The target is a dehydratase from Pseudomonadota, with this sequence: MRFTIPPDHPCLPGHFPGHPVVPGVVVLEQVMTAIASADAVPAPWRLPQVKFLAPLLPGQEAEVRIEGAAPRWRFEVRHADAVLARGEIRSAAA

The starting design is an 87-residue minibinder: QRFPWIEEEYARALERRRRVEIDGVEARSPLELLLRMLRVLPPPLPGSYVTAEVTPRDGGRRYEARGNVYRDGEDEPLMSATVRSRR

Predicted starting complex, target first:
Amino acid sequence: MRFTIPPDHPCLPGHFPGHPVVPGVVVLEQVMTAIASADAVPAPWRLPQVKFLAPLLPGQEAEVRIEGAAPRWRFEVRHADAVLARGEIRSAAA
Amino acid sequence: QRFPWIEEEYARALERRRRVEIDGVEARSPLELLLRMLRVLPPPLPGSYVTAEVTPRDGGRRYEARGNVYRDGEDEPLMSATVRSRR
């Protein structure tokens, strides 16, 4: 799954004056939406560790790569050949 | 590499509060609640990570989302947030 946040997107004001970046929560929203559209994700669920390695800038295309299935997924968010974020999602067994 | 302006914004967020709790949040799903909780945390920096959990409460009638921001190599979180859905 791929996404790009345009420079006029409502998530950008306040993040940060003079240095627009896509908030990490917006990036995670894309990941969770991709998983939820492919699979049922029952609560409780958790993110044991999500690392943010580099910022995503407006206009940069990001790719979400997801491996696994319930109850455990791994993901990376990439722009070009750089990893911007990575982590794991765990859910309750279905 | 380093992004000094992000570190300044992060430091400003930490000066306000280390722990945040919010009740009565309208959320239509456990995912929506998680995302609202994540908006309370400061934007994470390179060299830091986030943990999060969504748990059913009150017999499954509502949800609680909890999150922490850690700096790599530190045992205690820099910030914590808890958000609970409306009944």

The site has three parts. A target strand running from Trp45 to Phe52 pairs with the binder's second strand through backbone hydrogen bonds. Beside it, a target helix presents Val25, Leu28, Glu29 and Met32 to the binder's second helix. Target loops bearing Phe16, His19, Val21 and Leu53 meet the binder's first helix and its loop at positions 43 to 46.

All structures and binding outcomes here are computed rather than measured. Each trial mutates the baseline, meaning the best binder so far.

## Trial 1

The predicted verdict on Ile6Gln with Leu45Pro is weaker binding, and neither is kept. Binder Ile6 rests against target Phe16 and Leu45 grazes target Phe52, whereas their replacements make no lasting contact. Binder Pro43 and Pro46 also lose target Phe16 and Leu53, respectively, suggesting a disturbed loop.

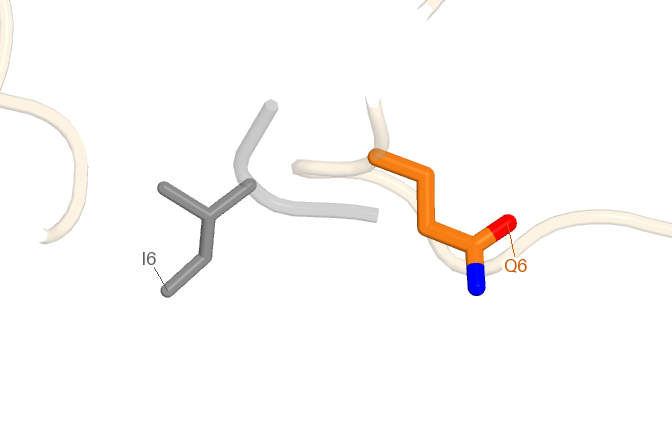
Ile6Gln, with the old binder laid onto the new pose, the old side chain gray and the new one orange; target residues, blue in close-ups, are too distant to appear. In every panel, a dashed line is a polar contact in that particular model; the text counts only contacts that most of the models share.

## Trial 2

Trp5Tyr with Leu35Arg registers no clear change in predicted binding, so the baseline stands. Tyrosine covers target Phe16, His19 and Val21 as tryptophan does, without the hydrogen bond to His19, while arginine loosens the contact with target Glu29. An aromatic ring may be enough at binder position 5.

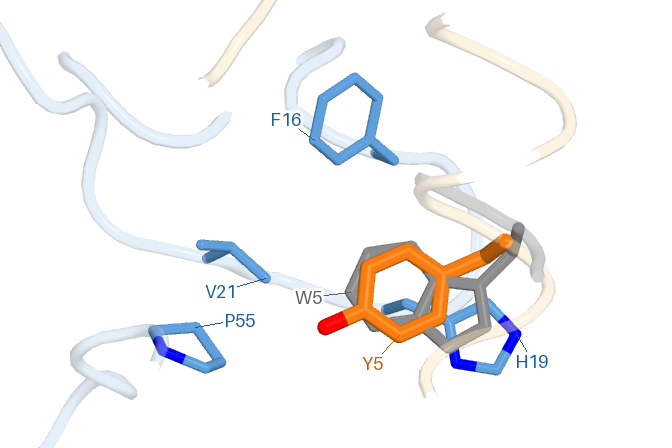
Trp5Tyr beside target Phe16, His19, Val21 and Pro55.

## Trial 3

We can call Leu31Arg, Pro44Leu and Val54Ala a predicted winner together, and all three enter the baseline. Binder Arg31 keeps leucine's contact with target Met32, reaches Trp45 and hydrogen-bonds to Thr33. Binder Leu44 still meets target Gly24 and Phe52, and binder Ala54 retains the backbone bond to target Trp45. Arginine's hydrocarbon stem and polar tip plausibly suit this mixed surface, although its contribution is not isolated.

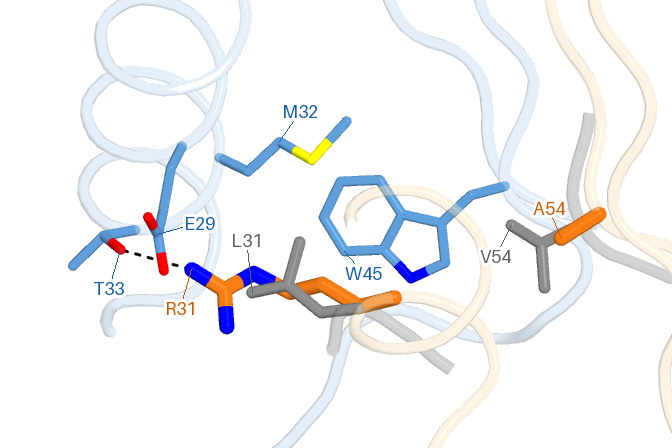
Leu31Arg and Val54Ala with target Glu29, Met32, Thr33 and Trp45.

## Trial 4

In this model, Ser48Thr, Val50Ile and Ala52Ser appear to leave binding worse, and they are dropped. Isoleucine adds packing against target Val50, but threonine loses the backbone bond to target Phe52. Binder Ser52 keeps its backbone bond to target Leu47 while losing alanine's packing there, perhaps because a hydroxyl suits that nonpolar neighbor poorly.

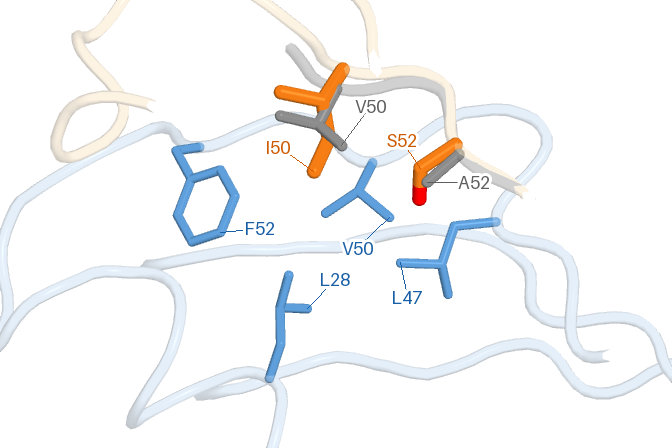
Val50Ile and Ala52Ser with target Leu28, Leu47, Val50 and Phe52.

## Trial 5

Our model suggests that Leu45Pro alone hinders recognition, so leucine stays. In this baseline leucine lies against target Phe16, whereas proline only brushes target Phe52. The binder's first helix trades contacts, and its Leu44 and Pro46 lose target Gly24 and Ala54, respectively. Proline restricts the backbone and may reshape the loop.

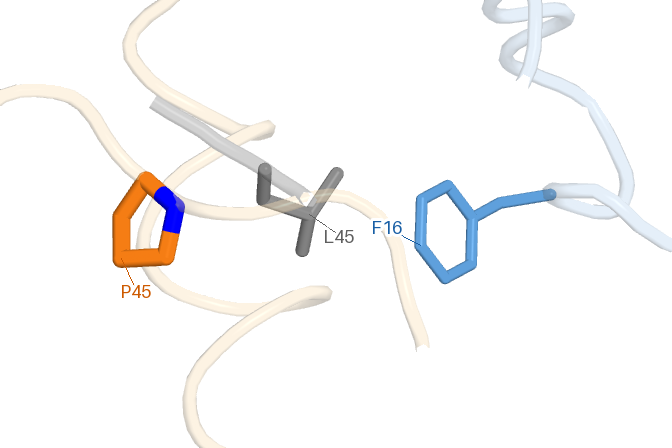
Leu45Pro beside target Phe16.

## Trial 6

Consider Leu35Phe, Arg39Lys and Leu45Lys. Together they hurt predicted binding and are discarded. Phenylalanine adds contact with target Leu28, but binder Lys39 lacks arginine's salt bridge to target Glu29, and binder Lys45 leaves target Phe16. Either loss could contribute, as could the bulkier ring.

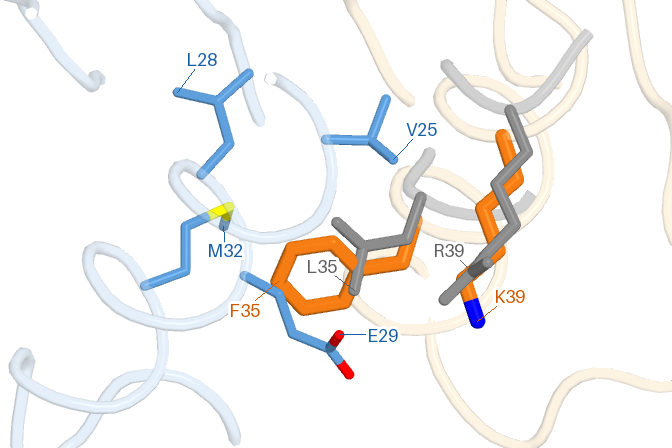
Leu35Phe and Arg39Lys with target Val25, Leu28, Glu29 and Met32.

## Trial 7

The verdict on Arg39Glu with Tyr63Trp is roughly steady predicted binding, and the baseline remains. Glutamate still touches target Val25 but cannot form the salt bridge to Glu29, while tryptophan gives up a marginal contact with target Ala43. Tolerance of this charge reversal suggests that the bridge is dispensable, making it an unlikely explanation for trial 6.

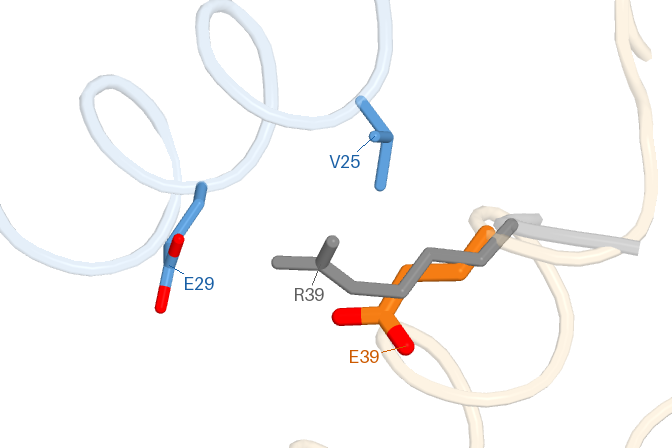
Arg39Glu beside target Val25 and Glu29.

## Trial 8

Arg31Lys with Leu44His comes out about level with the baseline in predicted binding and is not adopted. Lysine preserves packing against target Met32 and Trp45 without the hydrogen bond to Thr33, so reach may matter more than that bond. Histidine meets target Gly24 and Phe52, as leucine and proline do.

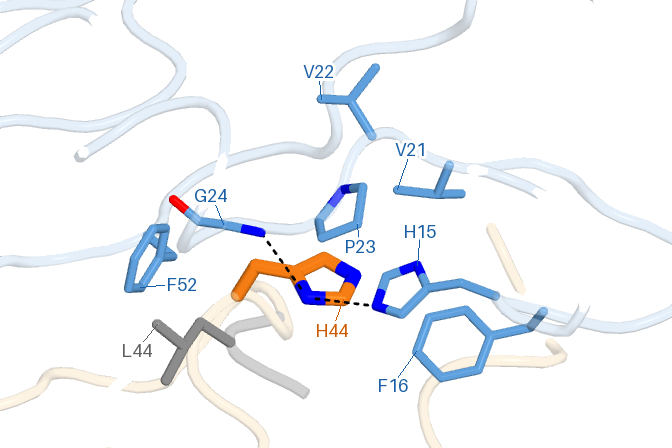
Leu44His among target residues including Phe16, Val21, Gly24 and Phe52.

## Trial 9

We can call Glu9Asp, Arg31Thr and Leu35Arg a losing set for predicted binding, and none is kept. Aspartate maintains contact with target Phe16. Threonine touches and hydrogen-bonds to target Trp45 but loses Met32, while binder Arg35 leaves target Glu29 and bonds to Thr33. New hydrogen bonds apparently do not make up for the altered packing.

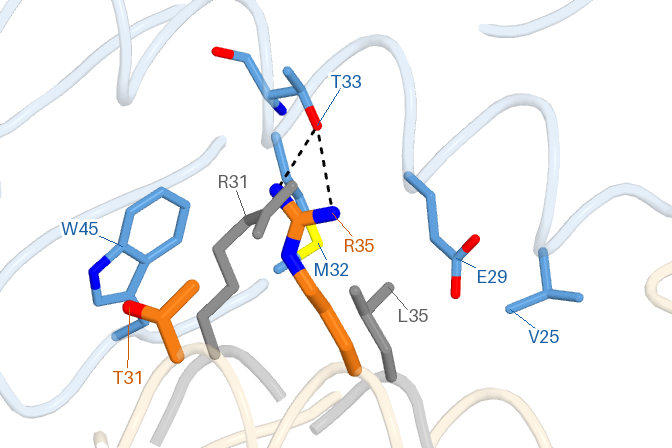
Arg31Thr and Leu35Arg with target Glu29, Met32, Thr33 and Trp45.

## Trial 10

In this model, Arg31Val, Leu38Val and Arg39Leu appear to weaken binding, so the baseline holds. Their packing partners remain, and binder Val38 adds target Leu28, but the polar links to target Thr33 and Glu29 disappear. Each link seemed dispensable earlier, so the cost may lie in losing both or in shortening the side chains.

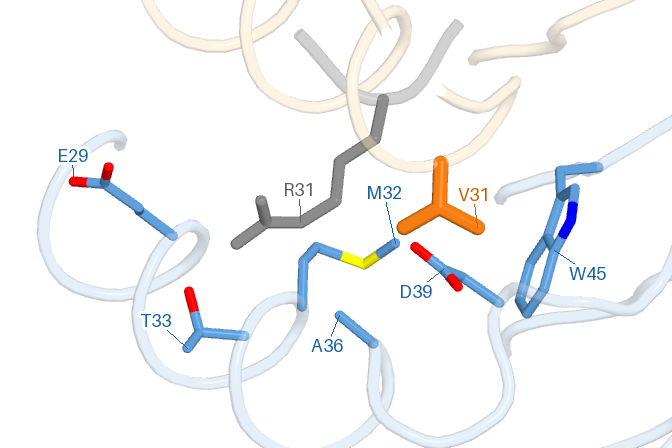
Arg31Val near target Met32, Thr33, Ala36 and Trp45.

## Trial 11

Our model suggests that Tyr49Arg enhances recognition, and it joins the baseline. Both side chains lie against target Gln49 and Lys51. Nearby, binder Val50 gains target Phe52, while binder Pro46 loses target Leu53. The gain belongs to this single mutation, but the contacts do not readily explain it, particularly with a positive lysine beside the new arginine.

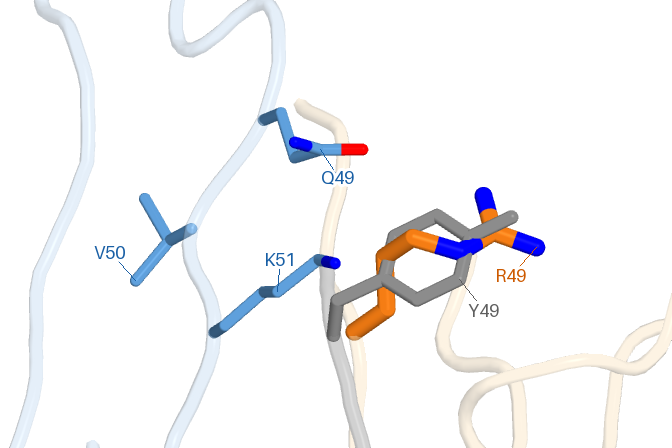
Tyr49Arg beside target Gln49, Val50 and Lys51.

## Trial 12

Take Leu45Pro with Pro46Ala. The pair hurts predicted binding and is set aside. Binder position 45 again exchanges target Phe16 for a glancing contact with Phe52. Alanine keeps target Ala54 but loses Pro55, so moving the proline one place earlier appears to fit this surface less well.

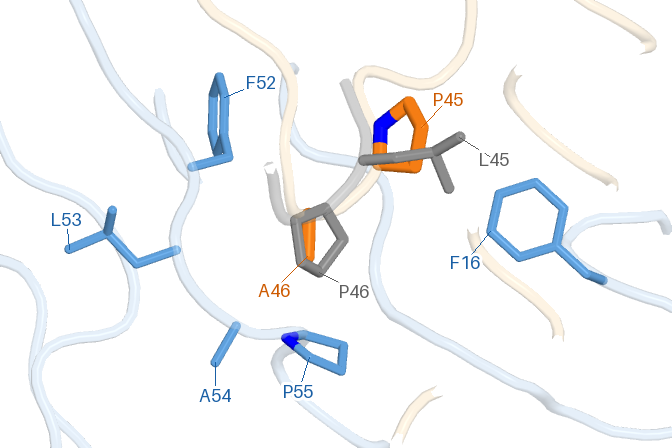
Leu45Pro and Pro46Ala with target Phe16, Phe52, Ala54 and Pro55.

## Trial 13

For Arg31Ala, Glu53Leu and Ala54Pro, the predicted verdict is worse binding, leaving the baseline in place. Alanine retains target Trp45 but loses Met32 and Thr33. Leucine lies against target Arg46 without glutamate's complementary charge. The backbone bond from binder position 54 to target Trp45 disappears, plausibly because proline has no amide hydrogen to donate.

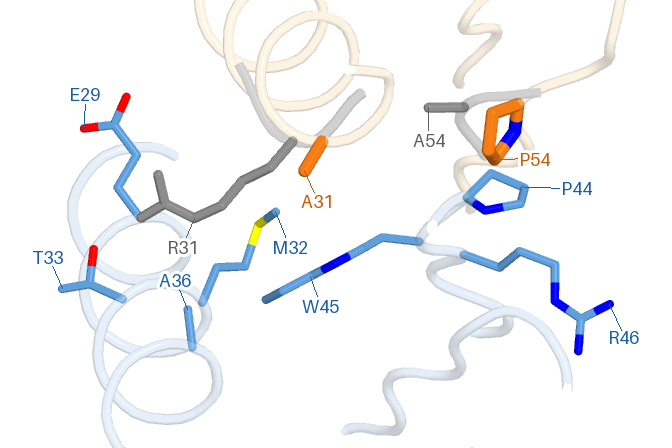
Arg31Ala and Ala54Pro with target Met32, Thr33, Trp45 and Arg46.

## Trial 14

Leu34Phe with Val50Arg marks a large predicted regression from the baseline and is rejected. Phenylalanine keeps leucine's partners, target Met32 and Leu47. Arginine holds the backbone bond to target Val50 but loses contact with Phe52. Crowding by the ring or a charge in nonpolar surroundings could be responsible; the modest contact changes alone do not explain so large a drop.

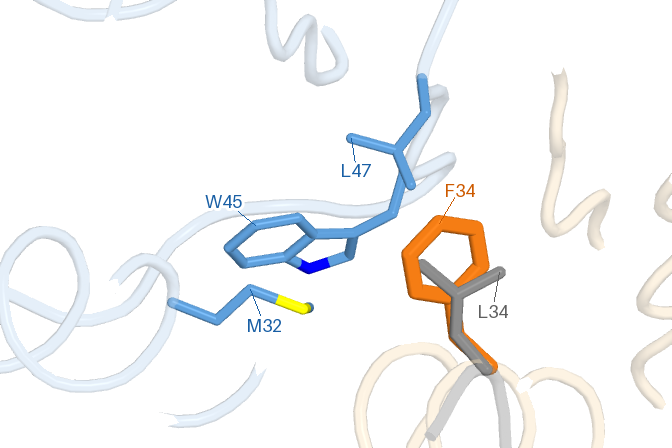
Leu34Phe beside target Met32, Trp45 and Leu47.

## Trial 15

We can count Phe3Glu with Pro30Ala as a win for predicted binding, and both are carried forward. Glutamate gives up phenylalanine's contact with target Pro55, and alanine only skims target Ala43 and Trp45, where proline sat against Ala43. Binder Thr51 gains target Pro48, while binder Val50 loses target Phe52. These contacts leave the improvement unexplained.

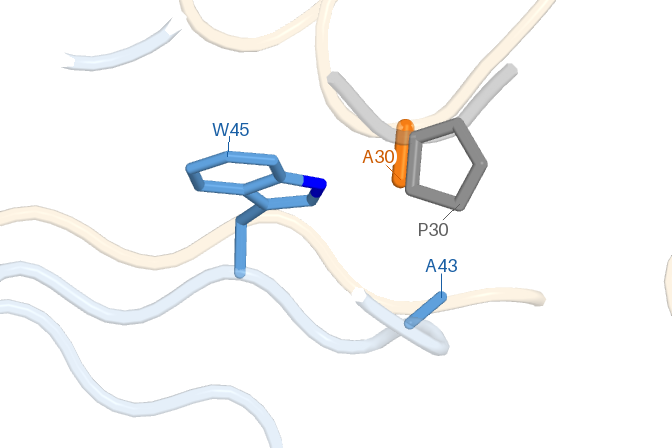
Pro30Ala near target Ala43 and Trp45.

## Trial 16

In this model, Arg49Tyr, Ala52Leu and Ala54Ser appear to leave binding far worse, and none is retained. The mutated positions keep their contacts, but binder Arg31 loses target Met32 and its bond to Thr33, and binder Leu34 loses target Leu47. The set undoes trial 11, and the larger residue at position 52 may also displace the binder's helix.

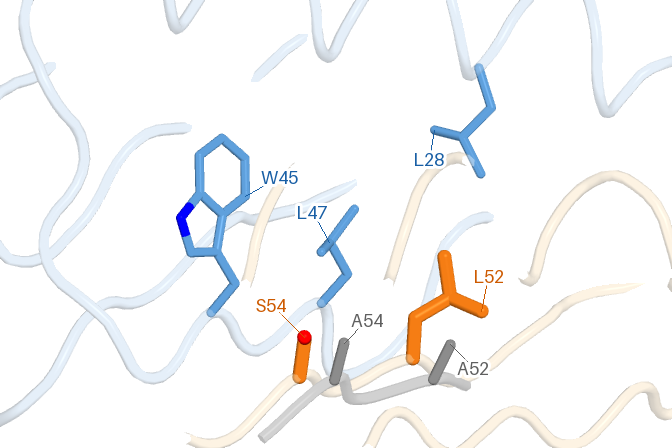
Ala52Leu and Ala54Ser with target Leu28, Trp45 and Leu47.

## Trial 17

Our model suggests that Leu44Thr, Thr51Ser and Ala54Tyr greatly hinder recognition, so the baseline is unchanged. Threonine replaces packing against target Gly24 with a hydrogen bond to its backbone, and serine only grazes target Pro48. Tyrosine keeps the strand pairing and reaches target Pro44, while binder Pro56 loses target Ala43. Bulk at binder position 54 may be unwelcome, but no single cause is established.

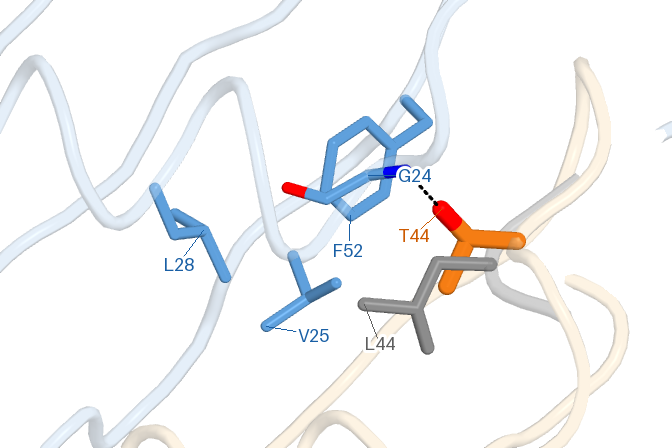
Leu44Thr with target Gly24, Val25, Leu28 and Phe52.

## Trial 18

Consider Leu45Pro with Pro46Ala on the present baseline. The pair again hurts predicted binding and is dropped. As in trial 12, the mutated residues release target Phe16 and Pro55, and a new contact between binder Pro43 and target His15 evidently does not compensate.

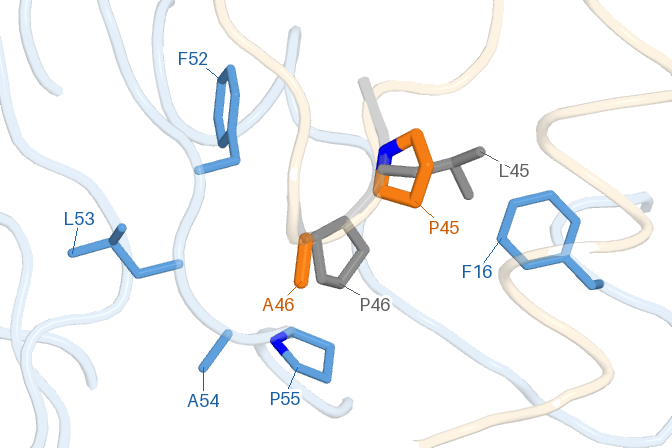
Leu45Pro and Pro46Ala beside target Phe16, Phe52, Ala54 and Pro55.

## Trial 19

The predicted verdict on Leu45Pro alone is weaker binding, and leucine remains. This time proline keeps contact with target Phe16, yet binder Trp5, Arg39 and Pro43 lose target Val21, Val25 and Phe16, respectively. Merely touching Phe16 therefore seems insufficient, and leucine may also help the surrounding interface to settle.

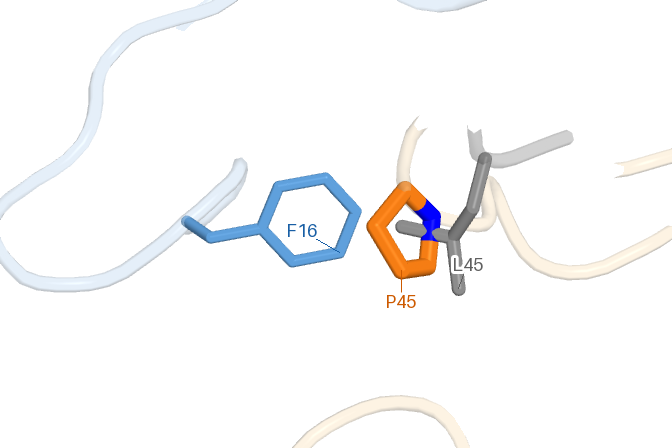
Leu45Pro next to target Phe16.

## What the target wants

The best design carries Phe3Glu, Pro30Ala, Leu31Arg, Pro44Leu, Tyr49Arg and Val54Ala. It is predicted to bind far better than the starting design, with a confidently modelled interface.

Its sequence is: QREPWIEEEYARALERRRRVEIDGVEARSARELLLRMLRVLPPLLPGSRVTAEATPRDGGRRYEARGNVYRDGEDEPLMSATVRSRR

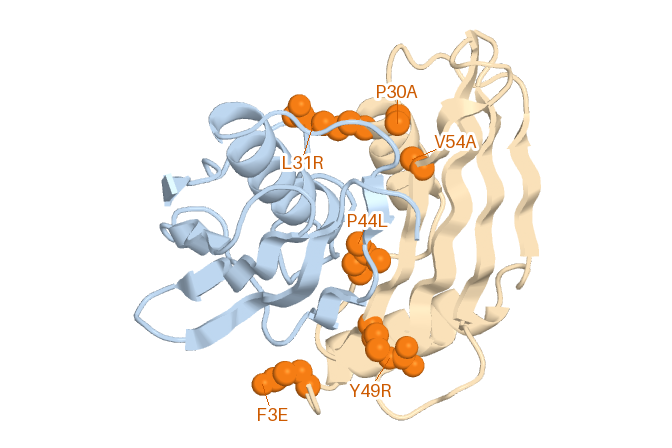
The final complex, with the target pale blue, the binder pale orange and side chains that differ from the start shown as orange spheres.

The predictions favor a binder strand, from Gly47 to Ala54, whose backbone pairs with the target between Trp45 and Phe52. Along the binder's strand they favor arginine over tyrosine at 49, valine at 50, and alanine at 52 and 54. The largest predicted losses all involve a bigger residue at 50, 52 or 54, though always alongside other mutations. Proline at 54 removes a pairing bond.

Against the target helix, the predictions favor a long side chain at binder position 31, arginine or lysine, that spans target Met32 and Trp45, supported by binder leucines at 34, 35 and 38. Every combination that places a short residue at 31 fares worse. The salt bridge from binder position 39 appears optional.

Around target Phe16 and Phe52, the predictions favor keeping an aromatic residue at binder position 5, leucine at 45 and proline at 46, while position 44 accommodates leucine or histidine. The clearest thing to avoid is proline at binder position 45, which lowers predicted binding both alone and in every combination tried.